Recognition of an alphaproteobacterial aldolase by a minibinder

The target, an aldolase from Alphaproteobacteria or one domain of it, has the sequence: MVIHKKSTAHETSHALKHESEFKVEARRNKLVGLWAAEKMNLTGDAAAVYAREVVSADMEEAGIDDVVRKVMADFAGKGVAITENQLRDKLNEQLPVARRQIIDESEKAS

The starting binder, 69 residues long, has the sequence: SVLALVERIIERNPGRPRRLQRFMRSVARRIDAGPPGDPEVIQSRRWMLEMVDLQYPGDLEEMERALAQ

Structure prediction before any mutation:
């Protein structure tokens, strides 16, 4: 019997770590997207649609630059006076909030 | 299988980011591979639903039905 378990287990463990980082980033972007929607006076379904767009903006690569670019363009189009530095601060502030939510949800699953 | 459904969803939504597609496939494989009571499988099912809601919202009800079976 050839043992392939180490390779499969290693790939699974590596994938779980990357999935966890992806989940935290996606949740951060959803939270910031909802906040940005509020600043643009979007409500209900429009706010949910906007949050999905913000999450989608960051799906190619990790980091916040794509999200900052999208949200700043949208703020400019709506005349929202939030600065890029304020937006970057909000994204950084929401990362630990997002991480805590993901952790809490994992603990309830077990 | 959940992976088969994910492949159909990806096929219906060409041009979505490759990182997202890889994430969806990885989670689907975990759901299909493990017993339903495994905490990793339970978490993967929750994340599948959240990510479909966020990124493929027109497919959410179909995924909910697939996971309920």

The target site combines helical surfaces around Phe22, Ser56 and Ala109 with a loop bearing Asp58, Met59 and Glu60. The binder meets it mainly with its second and third helices and the loop preceding the second. All structures and binding effects here are model predictions, and experiments might show otherwise. Each variant is made from, and compared with, the best design so far, called the parent.

The first replacement is Glu40 to Ser in the binder's third helix, where the glutamate grazes target Leu16. The variant is predicted to be better able to bind and becomes the parent. Ser40 makes no lasting contact, while binder Gln55 gains target Met59 and binder Pro57 leaves target Arg52. Removing a charge from beside a hydrophobic side chain may be what helps.

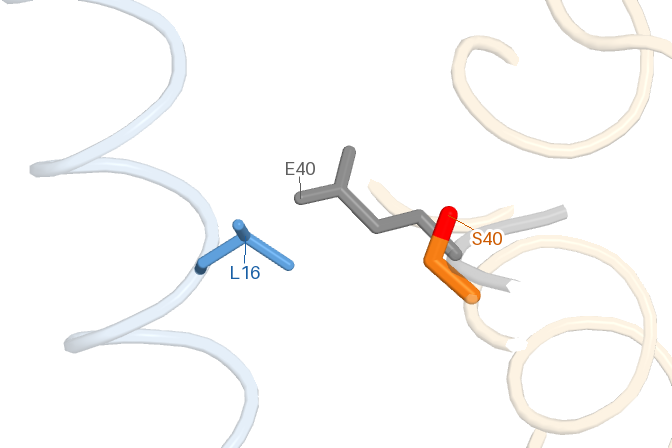
Glu40 to Ser near target Leu16, with the old side chain gray, the new one orange and the target's residues blue. Here and below, any dashes link polar atoms that lie close in one sampled model; the text goes by what most predictions agree on, which may be fewer bonds.

Pro39 to Glu changes a third-helix residue that rests against target Ser110. The predicted effect on affinity is about nil, and the parent stays. Glutamate keeps the same contact, and binder Arg19 picks up target Ala62. The Ser110 contact apparently does not require a proline ring.

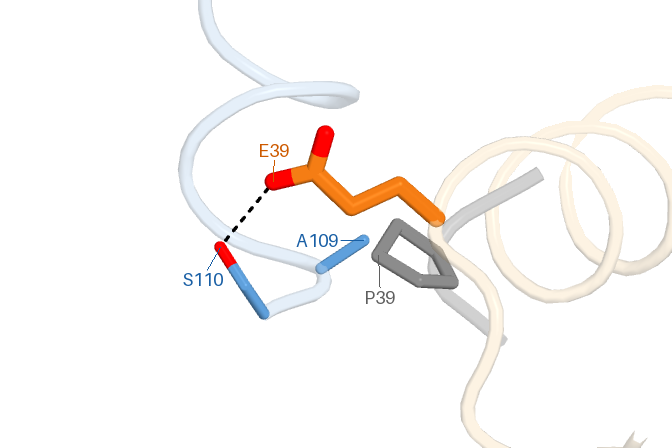
Pro39 to Glu beside target Ala109 and Ser110.

Pro17 to Tyr alters a loop residue lying against target Met59 and Glu60, while Leu54 to Glu alters a third-helix residue against target Lys30. This variant is computed to be a far weaker binder and is set aside. No reliable bound arrangement emerges, so contacts cannot show whether the added bulk or the added charge is responsible.

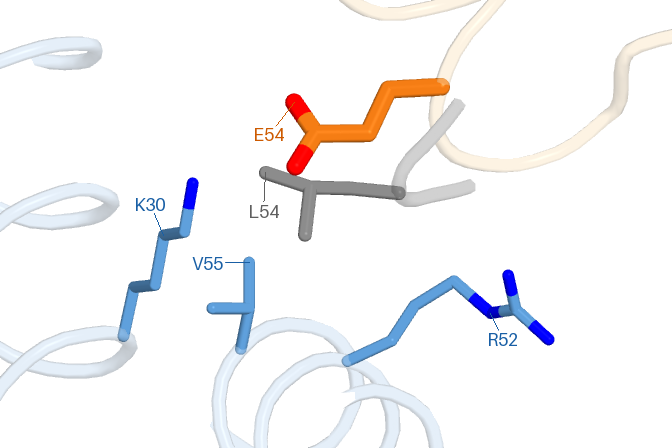
Leu54 to Glu with target Lys30, Arg52 and Val55.

Ser40 to Leu and Ile42 to Tyr come together in the third helix, where the serine has no regular partner and the isoleucine touches target Ala109. The pair is expected to improve binding, and both are carried forward. Leu40 reaches target Leu16, and Tyr42 stays against Ala109. The new hydrophobic contact is a plausible cause, although the tyrosine may also contribute.

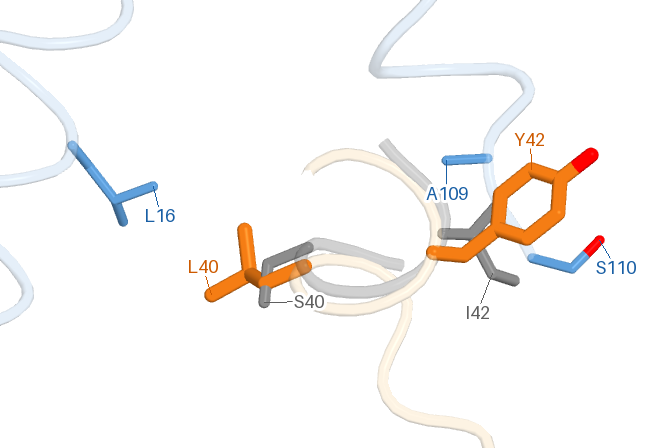
Ser40 to Leu and Ile42 to Tyr with target Leu16, Ala109 and Ser110.

Gln43 to Leu replaces a third-helix residue that hydrogen bonds to target Ser106, and Glu64 to Ala a fourth-helix residue outside the interface. The prediction signals little change in affinity, so neither is kept. Leu43 lies against target Ser106 and Ala109, while Ala64 remains out of contact. Nonpolar packing may roughly repay the lost hydrogen bond.

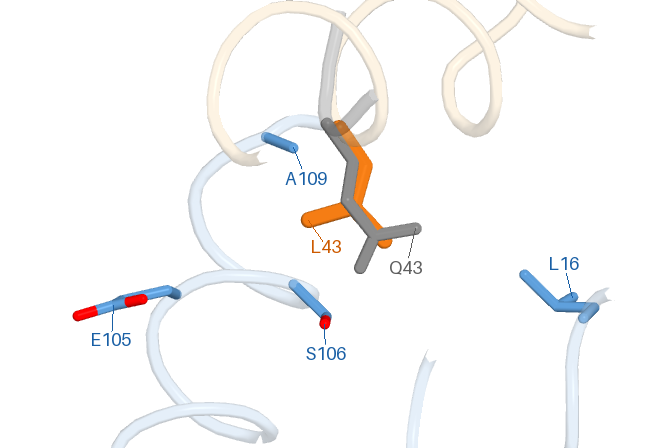
Gln43 to Leu with target Leu16, Glu105, Ser106 and Ala109.

Leu40 to Ser, at the contact with target Leu16, is paired with Asp59 to Glu, at a binder loop position with no steady partner. The variant is modelled as a weaker binder than the parent and is dropped. Neither new residue engages the target, and binder Pro39 loses target Ser110. Lost leucine packing is the likeliest cause, though it is not isolated.

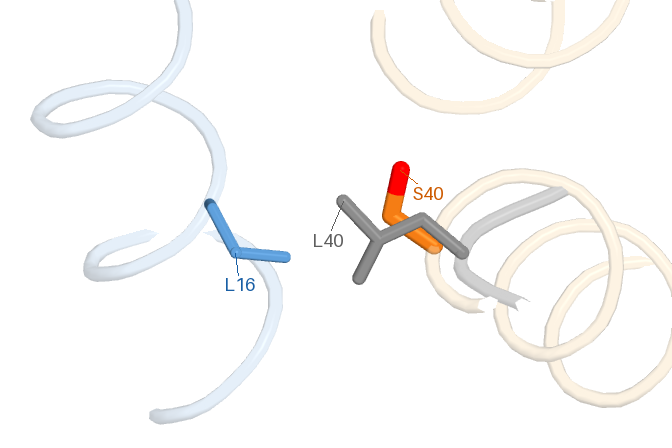
Leu40 to Ser near target Leu16.

The next variant combines Ile9 to Met, off the interface in the first helix, with Leu40 to Ser, Gln43 to Leu and Leu54 to Val in the third. In the parent, Leu40 touches target Leu16, Gln43 hydrogen bonds to target Ser106, and Leu54 only brushes target Lys30 and Arg52. The combination is predicted to leave the binder better able to bind, and it becomes the parent.

Val54 settles against target Arg52, Ser56 and Met59. Leu43 meets target Ala109, which Ser40 skims, and Met9 stays out of contact. Binder Arg22 and Trp47 gain target His18 and Ala26 respectively, binder Val27 and Arg30 lose packing against target Glu19 and Leu16, and binder Pro39 shifts from target Ser110 to Ala109. The compact valine may fit its patch better than leucine, but the gain belongs to the whole set.

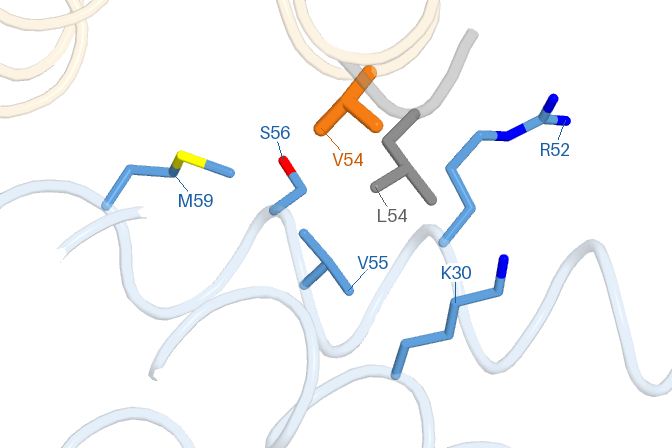
Leu54 to Val among target Lys30, Arg52, Val55, Ser56 and Met59.

Arg22 to Lys and Phe23 to Ile in the second helix accompany Leu43 to Gly and Trp47 to Phe in the third. Beforehand, Arg22 touches target His18; Phe23 covers target Glu19, Phe22 and Lys23; Leu43 meets target Ala109; and Trp47 spans target Lys23, Ala26 and Ile102. The prediction flags a large loss of affinity, and the parent stands.

Lys22 has no stable partner, Ile23 trades target Lys23 for His18, and Gly43 scarcely reaches Lys23. Phe47 contacts target Phe22 and Lys23 but misses Ala26 and Ile102. Smaller side chains probably leave the interface underfilled, despite gains elsewhere that include a salt bridge from binder Glu50 to target Arg27. Glycine may also loosen the helix.

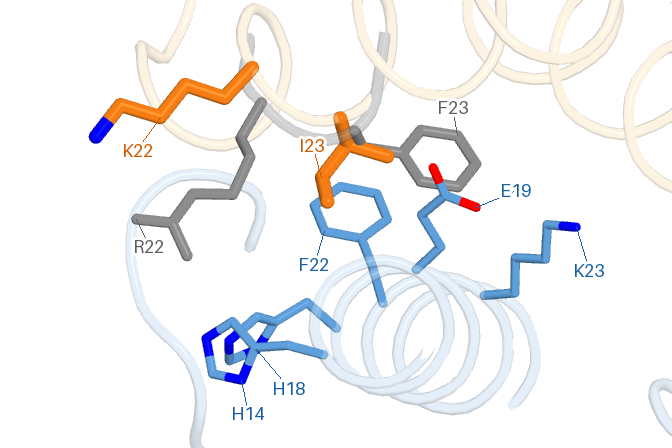
Phe23 to Ile and Arg22 to Lys with target His18, Glu19, Phe22 and Lys23.

Arg22 to His and Phe23 to Tyr change the same second-helix pair, which faces target His18, Glu19, Phe22 and Lys23. The variant is a far weaker binder by prediction and is discarded. Its placement on the target is uncertain. Burying a tyrosine hydroxyl could be costly, but there are no contacts to confirm this or to exclude the histidine.

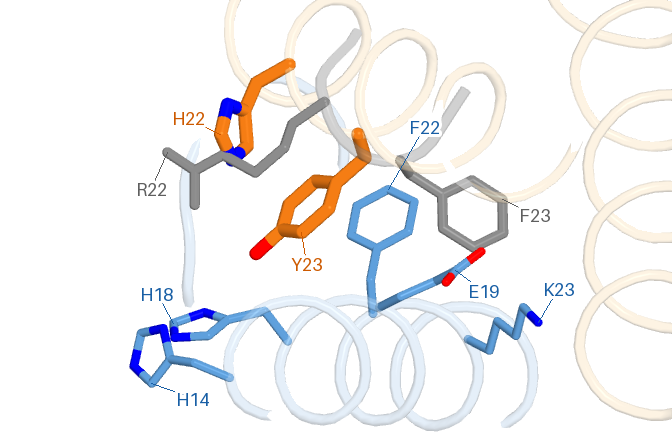
Phe23 to Tyr and Arg22 to His with target His18, Glu19, Phe22 and Lys23.

Pro17 to Asn, in the loop against target Met59 and Glu60, is joined by Arg22 to Glu, at the contact with target His18. The binder is expected to hold the target better, and both replacements are kept. Asn17 retains Met59, while Glu22 has no persistent contact. Binder Val27 and Arg30 recover their packing on target Glu19 and Leu16, binder Val54 gains target Val55, and binder Met51 loses target Met59. A loop freed of proline's constraint may let the helices seat better.

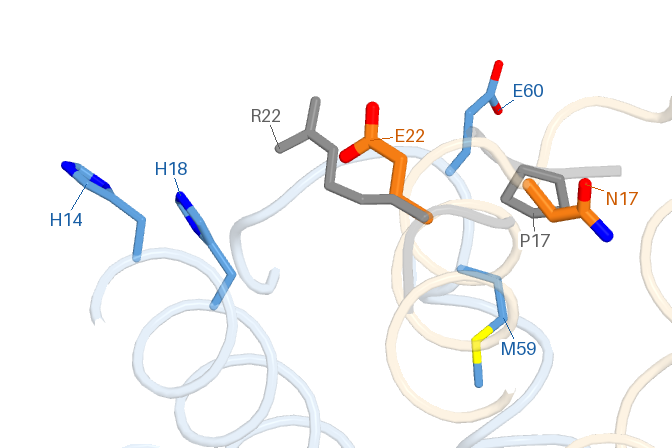
Pro17 to Asn and Arg22 to Glu with target His14, His18, Met59 and Glu60.

Asn17 to Pro alone reverses the loop replacement beside target Met59. The computed result points to a loss of affinity, so asparagine stays. Proline touches both target Met59 and Glu60, but binder Arg30 and Val54 lose target Leu16 and Val55. This isolates a preference for asparagine in this parent, possibly through its effect on packing elsewhere.

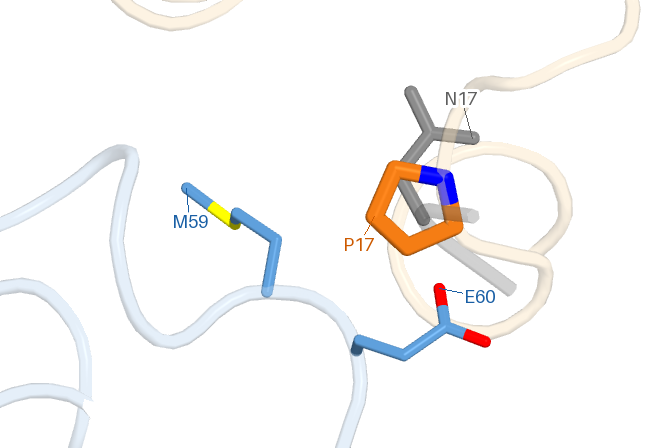
Asn17 to Pro beside target Met59 and Glu60.

Asn17 to Pro next comes with Leu43 to Gln, Trp47 to Phe and Val54 to Leu. On the target, the old residues touch, in order, Met59; Ala109; Lys23, Ala26 and Ile102; and Arg52, Val55 and Ser56. The variant is predicted to be much weaker than the parent and is not retained. With no dependable model of the complex, the loss cannot be divided between the loop and the third helix.

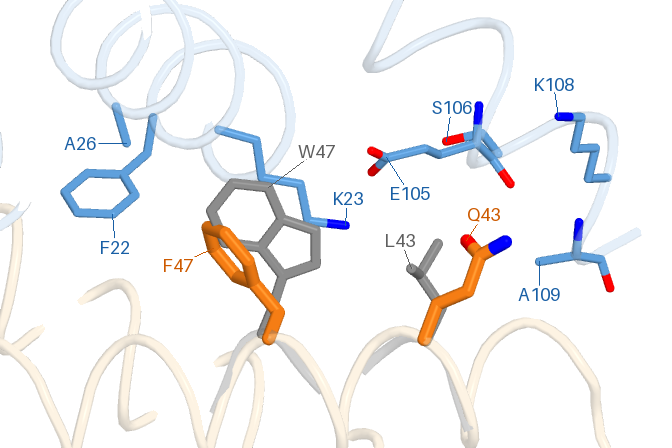
Trp47 to Phe and Leu43 to Gln, overlaid on the parent's pose, with target Phe22, Lys23, Ala26, Ser106 and Ala109.

Gln55 to Leu replaces a third-helix amide that hydrogen bonds to target Ser56. It is expected to leave the binder far less able to bind, and glutamine stays. The variant finds no well-defined position on the target. A polar side chain seems to suit this spot, though the hydrogen bond itself need not be the reason.

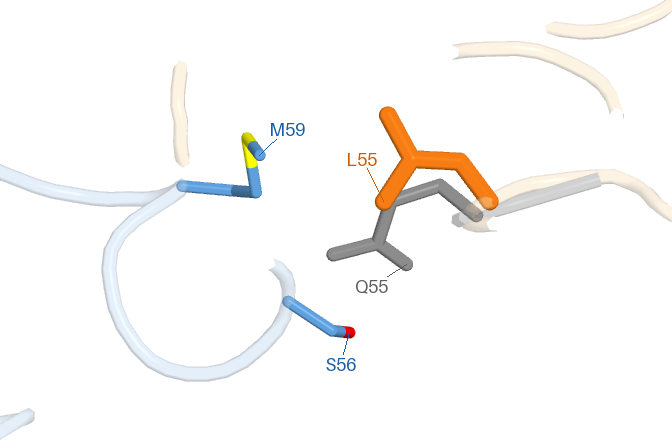
Gln55 to Leu, overlaid on the parent's pose, with target Ser56 and Met59.

Arg16 to Pro changes a loop residue that forms a salt bridge with target Glu60, and Phe23 to Gln replaces the ring against target Glu19, Phe22 and Lys23. A large affinity loss is forecast, and the parent is retained. The binder cannot be placed with confidence. Losing the charge pair, losing aromatic packing or stiffening the loop could each contribute.

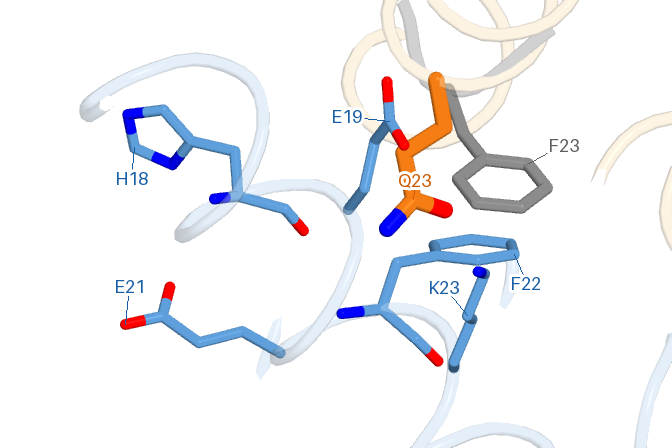
Phe23 to Gln, overlaid on the parent's pose, with target Glu19, Phe22 and Lys23.

Arg16 to Asn and Gln55 to Thr shorten the polar partners of target Glu60 and Ser56. The variant is modelled as a far weaker binder and is set aside. Asn16 touches Glu60 without a salt bridge, and Thr55 hardly reaches Ser56. Polarity alone appears insufficient, with charge or reach mattering at one or both positions.

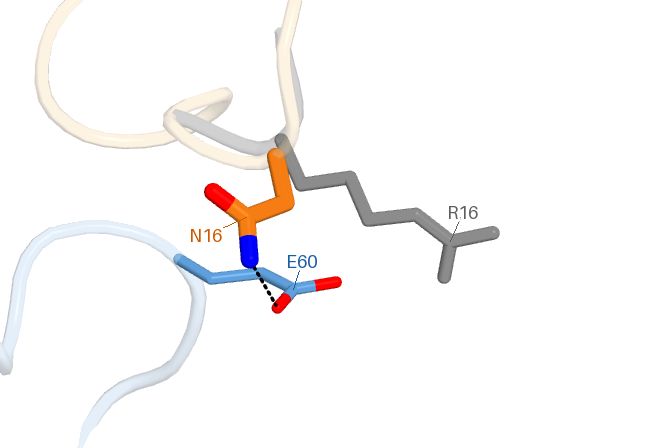
Arg16 to Asn beside target Glu60.

Arg16 to Met, Arg18 to Met, Arg19 to Met and Phe23 to Tyr span the loop and second helix. In the parent, Arg16 pairs with target Glu60 and Arg18 grazes target Met59. Arg19 forms a salt bridge with target Glu25 and lies on target Phe22 and Ala62, while Phe23 covers target Glu19, Phe22 and Lys23. The variant is predicted to be much less able to bind and is dropped. No trustworthy contacts are available, but removing positive charge opposite acidic residues is a plausible cost, as is the added hydroxyl.

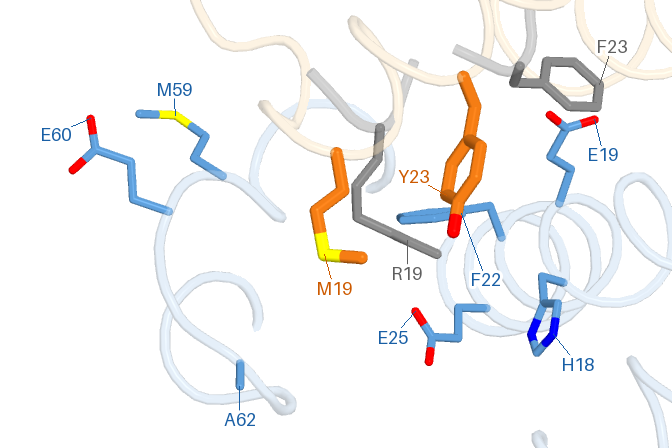
Arg19 to Met and Phe23 to Tyr with target Glu19, Phe22, Glu25, Met59 and Glu60.

Leu20 to Ile alters a second-helix residue against target Phe22 and Met59, and Asp53 to Ala a third-helix residue in a salt bridge with target Arg52. The prediction flags an affinity gain, and both pass into the parent. Ile20 keeps only Phe22, Ala53 rests against Arg52, and binder Gln55 loses its hydrogen bond to target Ser56. These contacts do not explain the gain, but they suggest that both the salt bridge and the hydrogen bond are dispensable here.

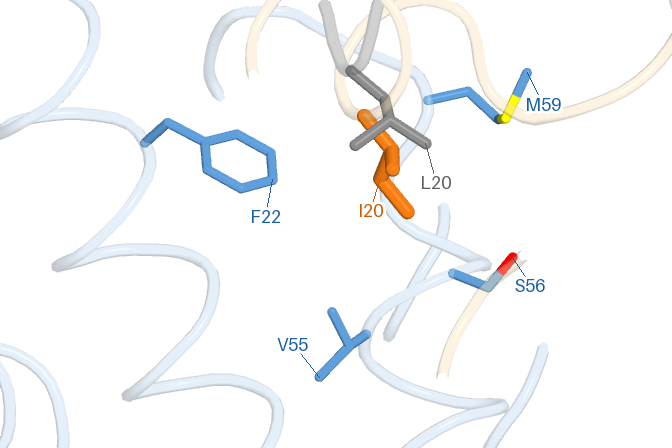
Leu20 to Ile with target Phe22, Val55, Ser56 and Met59.

Phe23 to Leu, made alone, puts an aliphatic side chain in place of the ring against target Glu19, Phe22 and Lys23. The variant is computed to be a far weaker binder, and phenylalanine stays. No convincing bound structure results. Hydrophobicity alone seems inadequate, and the broad, flat ring is probably what fits this surface.

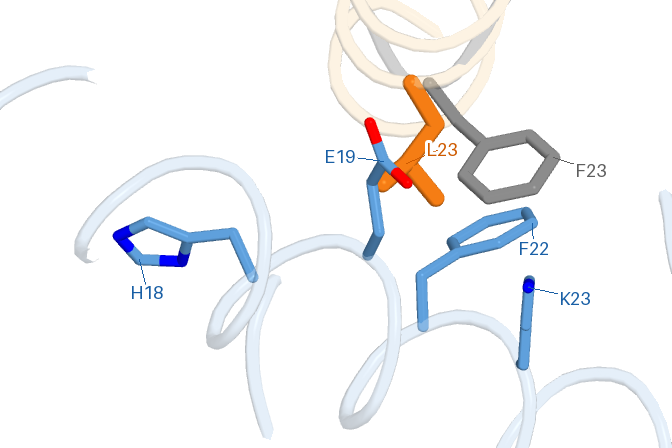
Phe23 to Leu, overlaid on the parent's pose, with target His18, Glu19, Phe22 and Lys23.

The best design overall differs from the start by Met9, Asn17, Ile20, Glu22, Ser40, Tyr42, Leu43, Ala53 and Val54. It is predicted to bind far better than the starting binder, through a confidently modelled interface. Its sequence is: SVLALVERMIERNPGRNRRIQEFMRSVARRIDAGPPGDPSVYLSRRWMLEMVAVQYPGDLEEMERALAQ

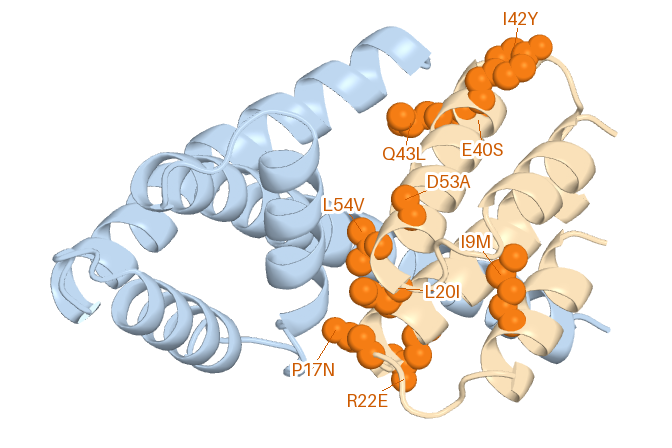
The whole final complex, with the target pale blue, the binder pale orange and the side chains that differ from the start as orange spheres.

Against this target, the predictions favor a nonpolar center bordered by complementary charges. Binder Phe23, Ile20 and Met51 gather around target Phe22, while binder Trp47 lies on target Lys23 and Ile102 and hydrogen bonds to target Glu105. At the border, binder Arg19 pairs with target Glu25 and Asp58, binder Ser26 and Arg30 engage target Glu19, and binder Glu50 pairs with target Lys30. Compact Ala53 and Val54 suit the patch around target Arg52, and Leu43 covers target Ala109, although each arrives with other replacements.

Single replacements give the clearest support to phenylalanine at binder position 23, glutamine over leucine at 55, serine over glutamate at 40, and asparagine over proline at 17, where the final model shows hydrogen bonding to the backbone of target Ser56 and Asp58. The predictions argue against replacing binder Phe23 or Gln55. On the less direct evidence of combined replacements, they also disfavor shrinking Trp47, placing an acid at position 54, and stripping positive charge from binder Arg16 and Arg19.